Biochemist: A tyrosine on a beta strand marks the region that interests us in PurS, a subunit of phosphoribosylformylglycinamidine synthase from Synergistales.

The target reads: MRYRASLLIYLKEGVLDIQGRTILRSLHDLGYGEVQDVRVGKYLRITLEAADESAARRQAEAMCSDLLVNDLIEEYSLVVEEEGK

The starting nanobody reads: QVQLVESGGGLVQAGGSLRLSCAVSGRTFSVNFVGWFRQAPGKEREFVAGIILIDGKTYVADSAKGRFTISRDNAKNSVYLQMDSLKPEDTALYYCAAARILFVSEPSTTGSYDYWGQGTQVTVSS

In silico complex, binder last:
């Protein structure tokens, strides 16, 4: 069966967001002086084949821990659904 | 870190309508699913409806299908439950809840929700 994992990855509280700060500086240079803060994250939309939801759940969580999420500096939120339902 | 505040409850006659609001504040990017639950006296909390915040896809329990609609307003960080054709059996304390990780085949599993509101009372008179 096909499953869709909607994965949001973002920096832990207290971790310096260098990309966000660079974007903020660039926005200020372009005249958007009202911008107070920029935080950057990743949105991954993953389609996978699995025998059942339990298998899809394990694969999605394993991909997060093995590759997609650096748990030293990042957190994530995840929703898994069967495609076509 | 995430706070949920419900509003919009009240007393309404059978057949009437109410719109509940759930204001989401704090680290709102850390949650991806918001659900509405209800609890009548002496009963367990039951799932009513839920929504995936990033794409707006909705899930509605069988008891509410055709009568209740869930929606979101990302600009206001709010989730709404529009309740139409209300019945006395809809009388309950309504909670919104938010989850960081949710598998939508089991949206009624209360343990999957990391944050809960205080609840708003809905009373439907005959």
């Amino acid at each position: 069966m096909r499953y869709r994992a909607s994965l949001l990855i973002y920096l832990k509280e207290g971790v310096l967001d260098i990309q966000g700060r660079t974007i903020l500086r660039s926005l200020h240079d372009l005249g958007y002086g009202e911008v107070q803060d920029v935080r950057v994250g990743k949105y991954l939309r993953i389609t996978l084949e699995a025998a059942d939801e339990s298998a899809a759940r394990r694969q999605a969580e394993a991909m997060c821990s093995d590759l997609l999420v650096n748990d030293l500096i990042e957190e994530y939120s995840l929703v898994v659904e069967e495609e076509g339902k | 870190q995430v706070q949920l505040v419900e509003s919009g409850g009240g007393l309404v006659q059978a057949g009437g309508s109410l719109r509940l609001s759930c204001a989401v504040s704090g680290r709102t990017f850390s949650v991806n699913f918001v659900g509405w639950f209800r609890q009548a006296p002496g009963k367990e909390r039951e799932f009513v409806a839920g929504i995936i915040l990033i794409d707006g896809k909705t899930y509605v329990a069988d008891s509410a299908k055709g009568r209740f609609t869930i929606s979101r307003d990302n600009a206001k960080n709010s989730v709404y439950l529009q309740m139409d054709s209300l019945k006395p059996e809809d009388t309950a304390l309504y909670y919104c809840a938010a989850a960081r990780i949710l598998f939508v085949s089991e949206p009624s599993t209360t343990g999957s929700y990391d944050y809960w509101g205080q609840g708003t009372q809905v009373t439907v008179s005959s």

What evidence do we have?

Structural biologist: Every structure and binding effect is a model's prediction, untested by assay. Numbering is sequential along each chain, with no antibody scheme. The starting nanobody, our current lead, has no reliable pose.

Biochemist: What does I52L+F103N do to the nanobody?

Structural biologist: It is expected to hurt. Leucine reshapes a CDR2 side chain and asparagine replaces a CDR3 aromatic, but neither design docks convincingly, so contacts cannot say why.

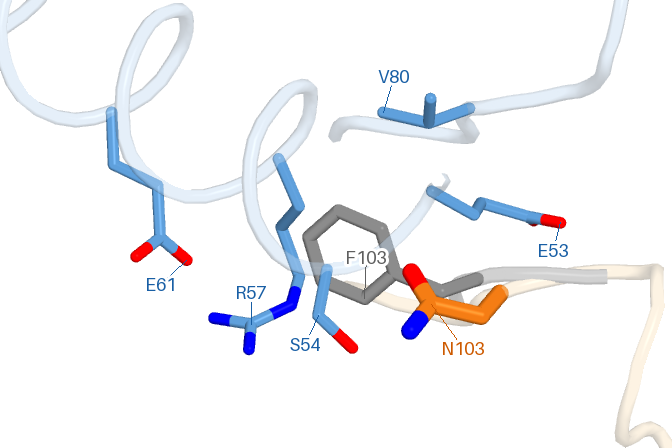
F103N near target E53, S54, R57, E61 and V80, with the old side chain gray, the new one orange and target residues blue. The close-ups each come from a single predicted structure, whose polar contacts are dashed; some don't hold up in repeat predictions, and the text doesn't count them.

Biochemist: And N32M+G111D?

Structural biologist: That design is less likely to bind, by the model. CDR1 gains a hydrophobic side chain and CDR3 an acid, still without a credible pose.

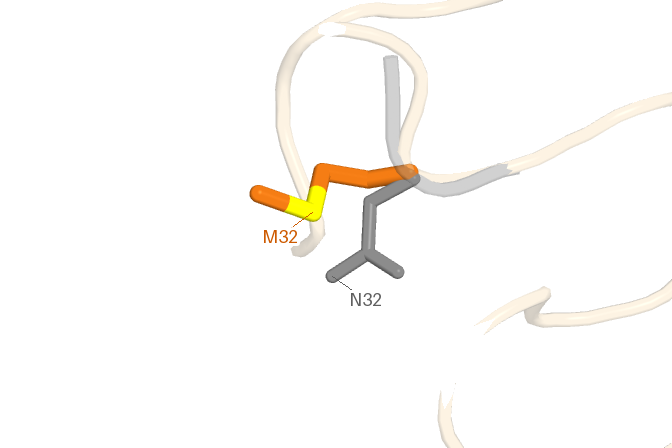
N32M, with the old binder overlaid on the new pose and no target residue close enough to draw.

Biochemist: How about S30M+F33K, both in CDR1?

Structural biologist: The pair is predicted to be damaging. A small polar residue becomes greasy and an aromatic becomes charged, with no dependable interface to interpret.

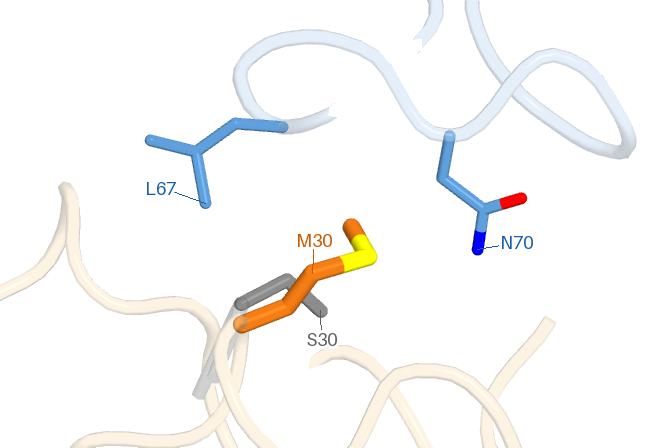
S30M near target L67 and N70, with the old binder overlaid on the new pose.

Biochemist: What about F33N+I101K?

Structural biologist: This is expected to hurt too. CDR1 and CDR3 each lose a hydrophobic side chain, and placement remains uncertain.

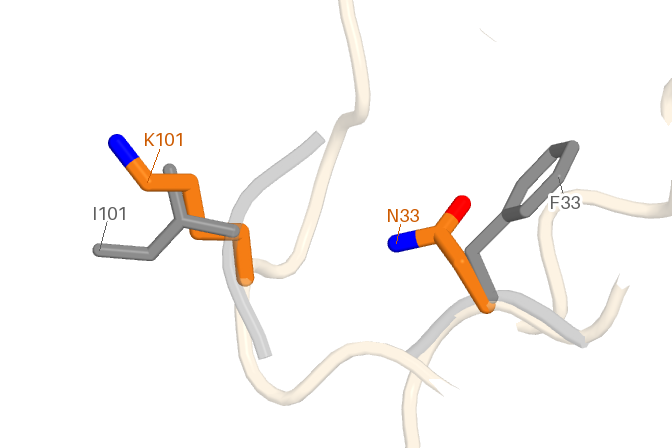
F33N+I101K, with the old binder overlaid on the new pose and no target residue within drawing range.

Biochemist: And I52L+Y59D, around CDR2?

Structural biologist: By the model, it is less likely to bind. An acid replaces the tyrosine, but again no pose explains the result. The starting sequence remains the current lead.

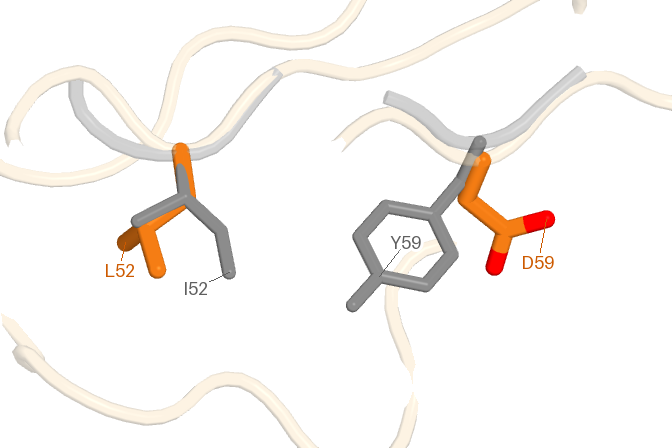
I52L+Y59D, with the old binder overlaid on the new pose and no target residue nearby.

Biochemist: What happens with N32M+P107R?

Structural biologist: It is far more likely to bind, by the model, and becomes the current lead. A defined pose appears, with CDR1's M32 against target S6, S77, L78 and V79. Flexible, nonpolar methionine plausibly suits that strand surface. CDR3's R107 makes no lasting contact, though removing proline may change the loop's shape. N32M did not help alongside G111D, so neither substitution earns sole credit.

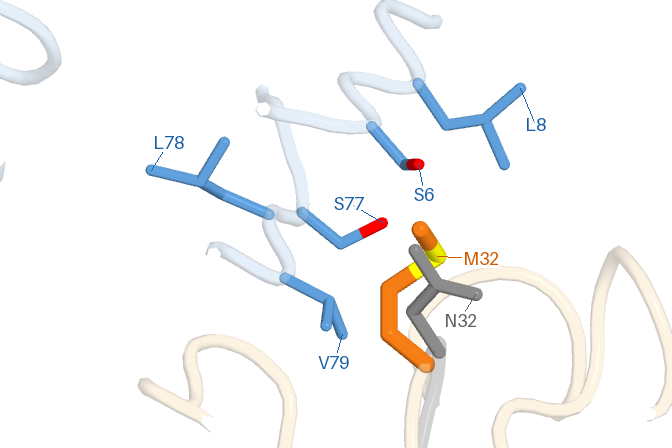
N32M beside target S6, L8, S77, L78 and V79.

Biochemist: From there, M32N+I52R?

Structural biologist: That is predicted to be severely damaging, and the pose dissolves. The binder's M32 covered the strand patch, and its I52 lay against target V79. Polar or charged replacements probably suit this surface poorly, though their effects cannot be separated.

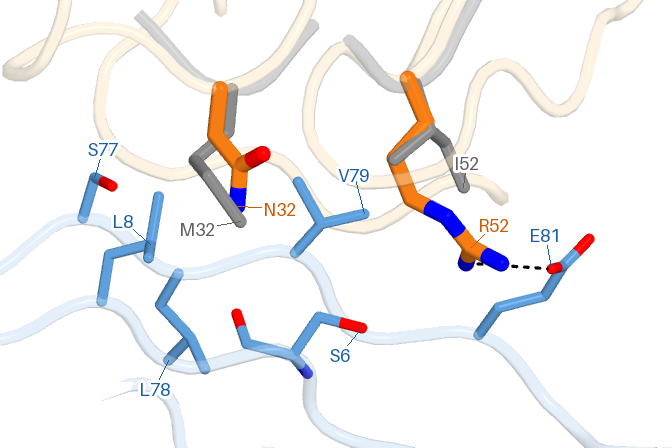
M32N+I52R with target S6, L8, S77, L78, V79 and E81.

Biochemist: What about F103E+V104A in CDR3?

Structural biologist: It is predicted to be tolerated, without displacing the current lead. The binder's F103 touched target E53, R57 and V80. Glutamate forms a salt bridge with R57 but sits near the like-charged E53, perhaps cancelling the gain. A104 keeps valine's backbone hydrogen bond to target V80 and its contact with E81. CDR1's contacts also shift.

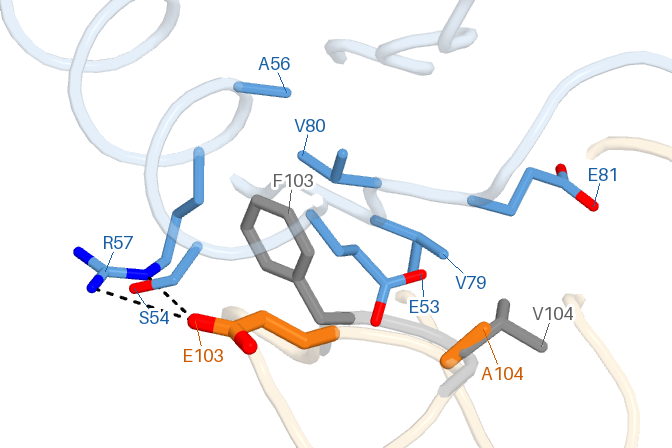
F103E+V104A among target E53, S54, A56, R57, V79, V80 and E81.

Biochemist: And F33K+L102I?

Structural biologist: Expect it to hurt badly, with no reliable pose left. The binder's F33 only grazed target V79, whereas its L102 paired backbone to backbone with target L78 and V80. Branching nearer the backbone might disturb that pairing, or lysine might unsettle CDR1.

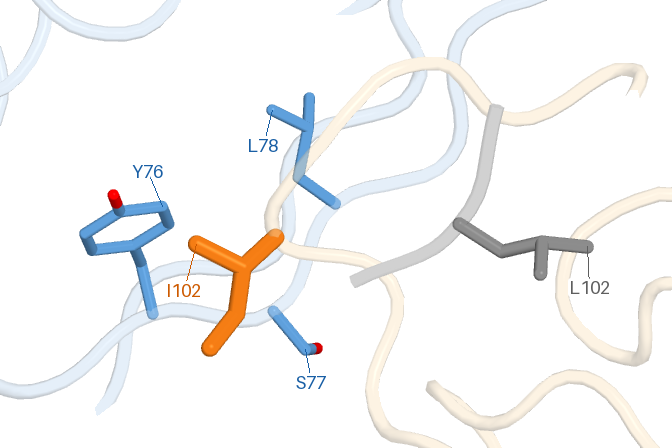
L102I near target Y76, S77 and L78, with the variant overlaid on the earlier pose.

Biochemist: How does F103N+S105E fare?

Structural biologist: It is predicted to be advantageous and becomes the current lead. N103 keeps phenylalanine's contacts with target E53 and R57 but loses V80; a neutral amide may suit those mixed charges. The binder's S105 hydrogen-bonded to E53, and E105 does so through its backbone while resting against it. That brings an acid near target E53 and E82, so the contacts only partly explain the gain.

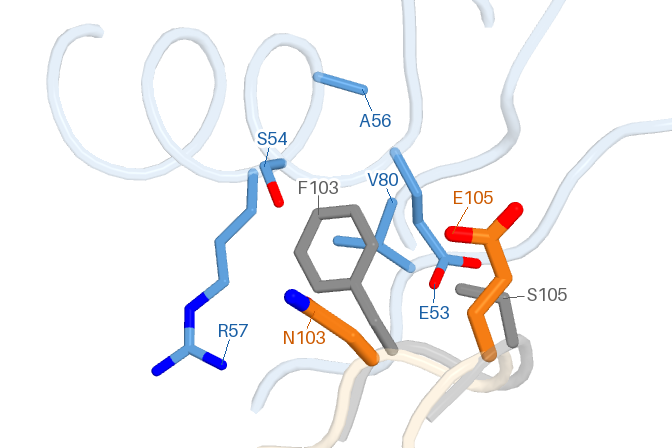
F103N+S105E with target E53, S54, A56, R57 and V80.

Biochemist: What of F29W+S30N in CDR1?

Structural biologist: By the model, that design is much less likely to bind. Both original residues lay against target Y10. Tryptophan also reaches target L8, R39 and G41, while asparagine hydrogen-bonds to Y10. The backbone bond to target S77 moves from binder position 30 to 29, suggesting that extra bulk displaces the loop despite the added contacts.

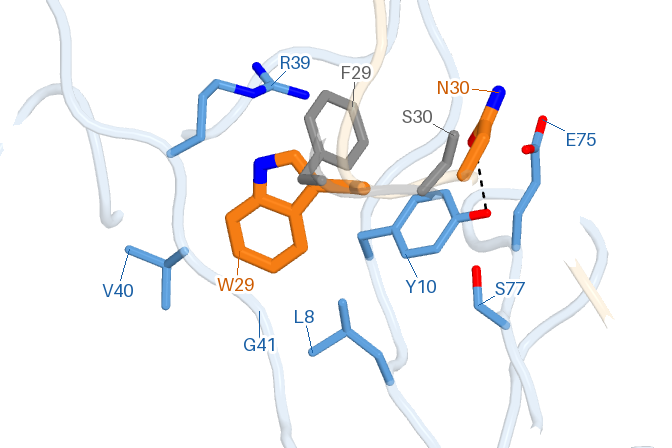
F29W+S30N with target L8, Y10, R39, V40, G41, E75 and S77.

Biochemist: And Y59F+R100W?

Structural biologist: It is expected to hurt greatly. Without its hydroxyl, binder position 59 loses a hydrogen bond to target E81 and touches K85 instead. In CDR3, W100 keeps the backbone pairing with target L78 but loses arginine's hydrogen bond to the Y76 backbone and its contact with S77. Either loss could matter.

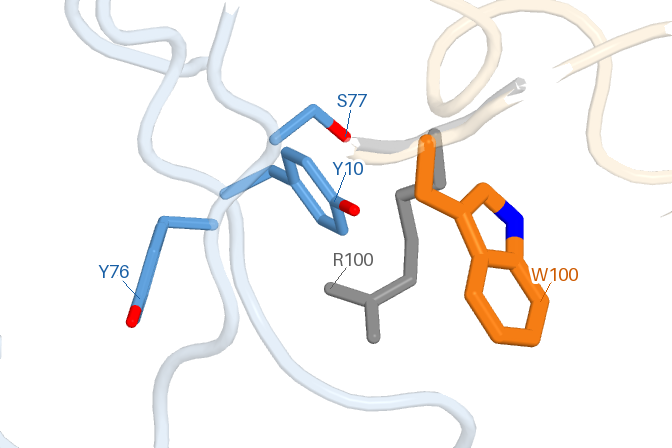
R100W near target Y10, Y76 and S77.

Biochemist: What does F29V+I52L do?

Structural biologist: This pair is expected to help and is carried forward as the current lead. V29 still meets target Y10, and L52 still meets target V79. Binder R27 now lies against Y10 as S30 leaves it, and M32 trades target L78 for S6. The smaller valine may let CDR1 settle, but leucine could contribute too.

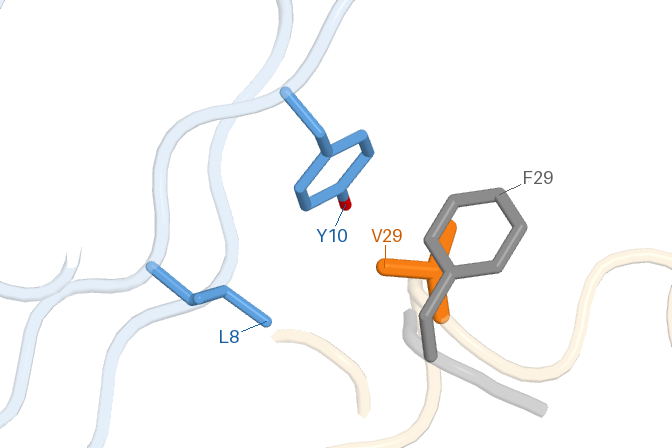
F29V beside target L8 and Y10.

Biochemist: How about T109V+T110S?

Structural biologist: It is predicted to be tolerated, leaving the current lead in place. These CDR3 positions make no persistent target contact before or after, which may explain the indifference.

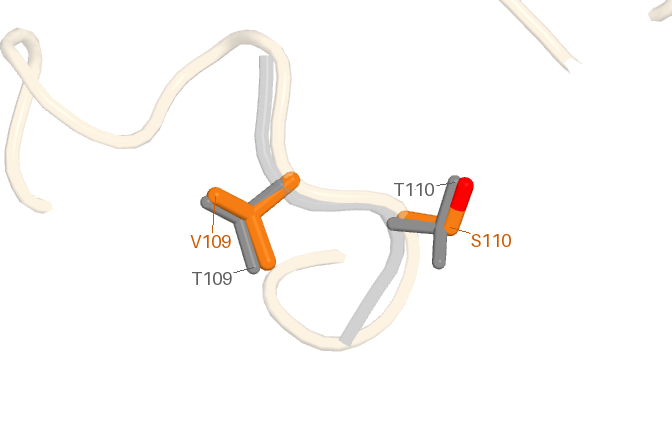
T109V+T110S, with no target residue close enough to draw.

Biochemist: And F33Y+R100N?

Structural biologist: The model makes it far less likely to bind, with no trustworthy pose. Asparagine is probably too short to replace the binder's R100 against target Y76 and S77. The hydroxyl added at binder position 33, previously just brushing target V79, may also cost something.

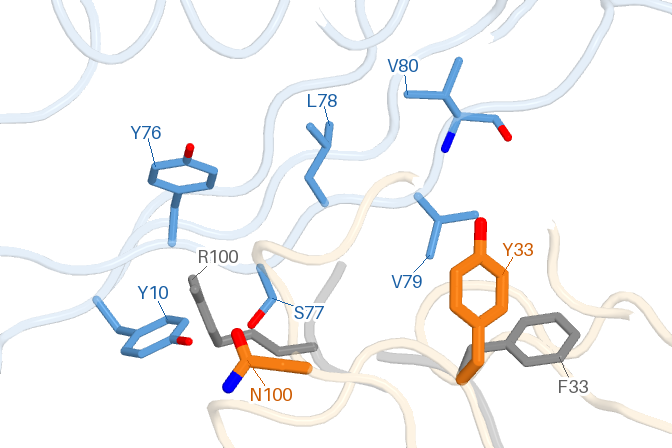
F33Y+R100N with target Y10 and Y76 through V80, the variant overlaid on the earlier pose.

Biochemist: What about R100N+L102W?

Structural biologist: That is predicted to be heavily damaging, and the pose is lost. Both binder positions paired with the target's backbone, R100 at L78 and L102 at L78 and V80. Losing arginine's reach or adding tryptophan's bulk could disrupt that arrangement.

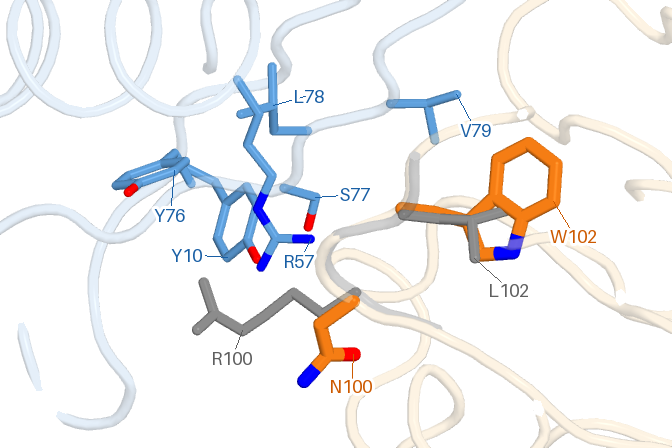
R100N+L102W with target Y10, R57 and Y76 through V79, the variant overlaid on the earlier pose.

Biochemist: And T109V+G111D?

Structural biologist: It is expected to make little difference and is not kept. Neither CDR3 position holds a target contact in either version, so the new acid seems harmless here.

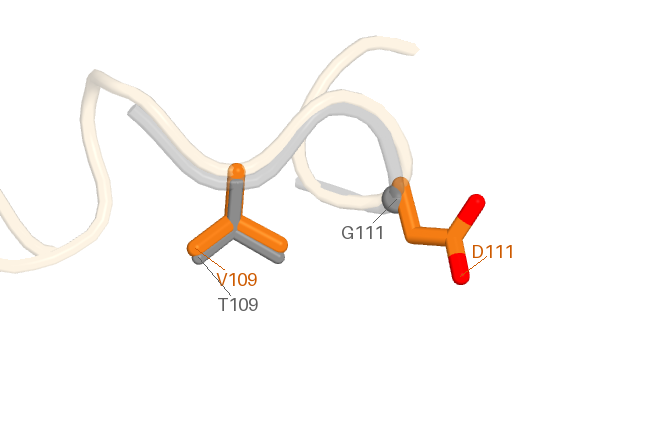
T109V+G111D, with no target residue within drawing range.

Biochemist: Which design comes out best?

Structural biologist: The one carrying F29V+N32M+I52L+F103N+S105E+P107R. It is far more likely to bind than the start, by the model, although its interface is only moderately confident.

Its sequence is: QVQLVESGGGLVQAGGSLRLSCAVSGRTVSVMFVGWFRQAPGKEREFVAGILLIDGKTYVADSAKGRFTISRDNAKNSVYLQMDSLKPEDTALYYCAAARILNVEERSTTGSYDYWGQGTQVTVSS

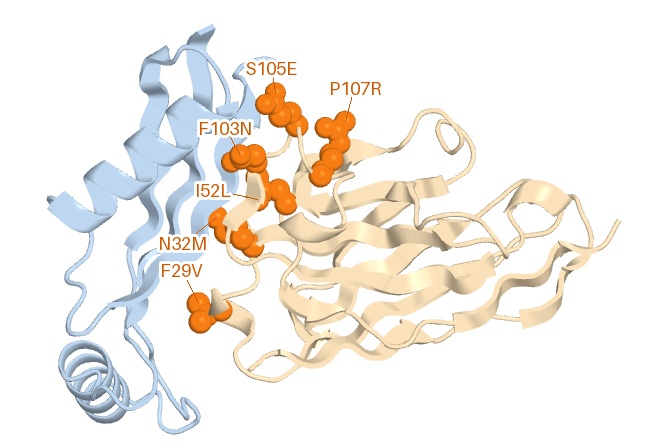
The final complex, with the target pale blue, the binder pale orange and side chains differing from the start as orange spheres.

Biochemist: So what does this target want?

Structural biologist: The predictions favor CDR3 running along the target's Y76 to V80 strand, with binder R100, L102 and V104 pairing through their backbones and I101 against target R57, Y76 and L78. They favor nonpolar M32 and L52 over target V79, a compact hydrophobic residue at binder position 29 against target Y10, and neutral N103, paired with E105, beside target E53 and R57. Around the edges, binder R27 and K57 form salt bridges with target E75 and E81 respectively, and binder Y59 donates a hydrogen bond to E81. Binder positions 109 to 111 appear permissive.

The predictions argue against replacing the binder's F33, R100 or L102, enlarging positions 29 and 30, removing the Y59 hydroxyl, or making 32 and 52 polar. Since every substitution came with a partner, these remain inferences about individual positions.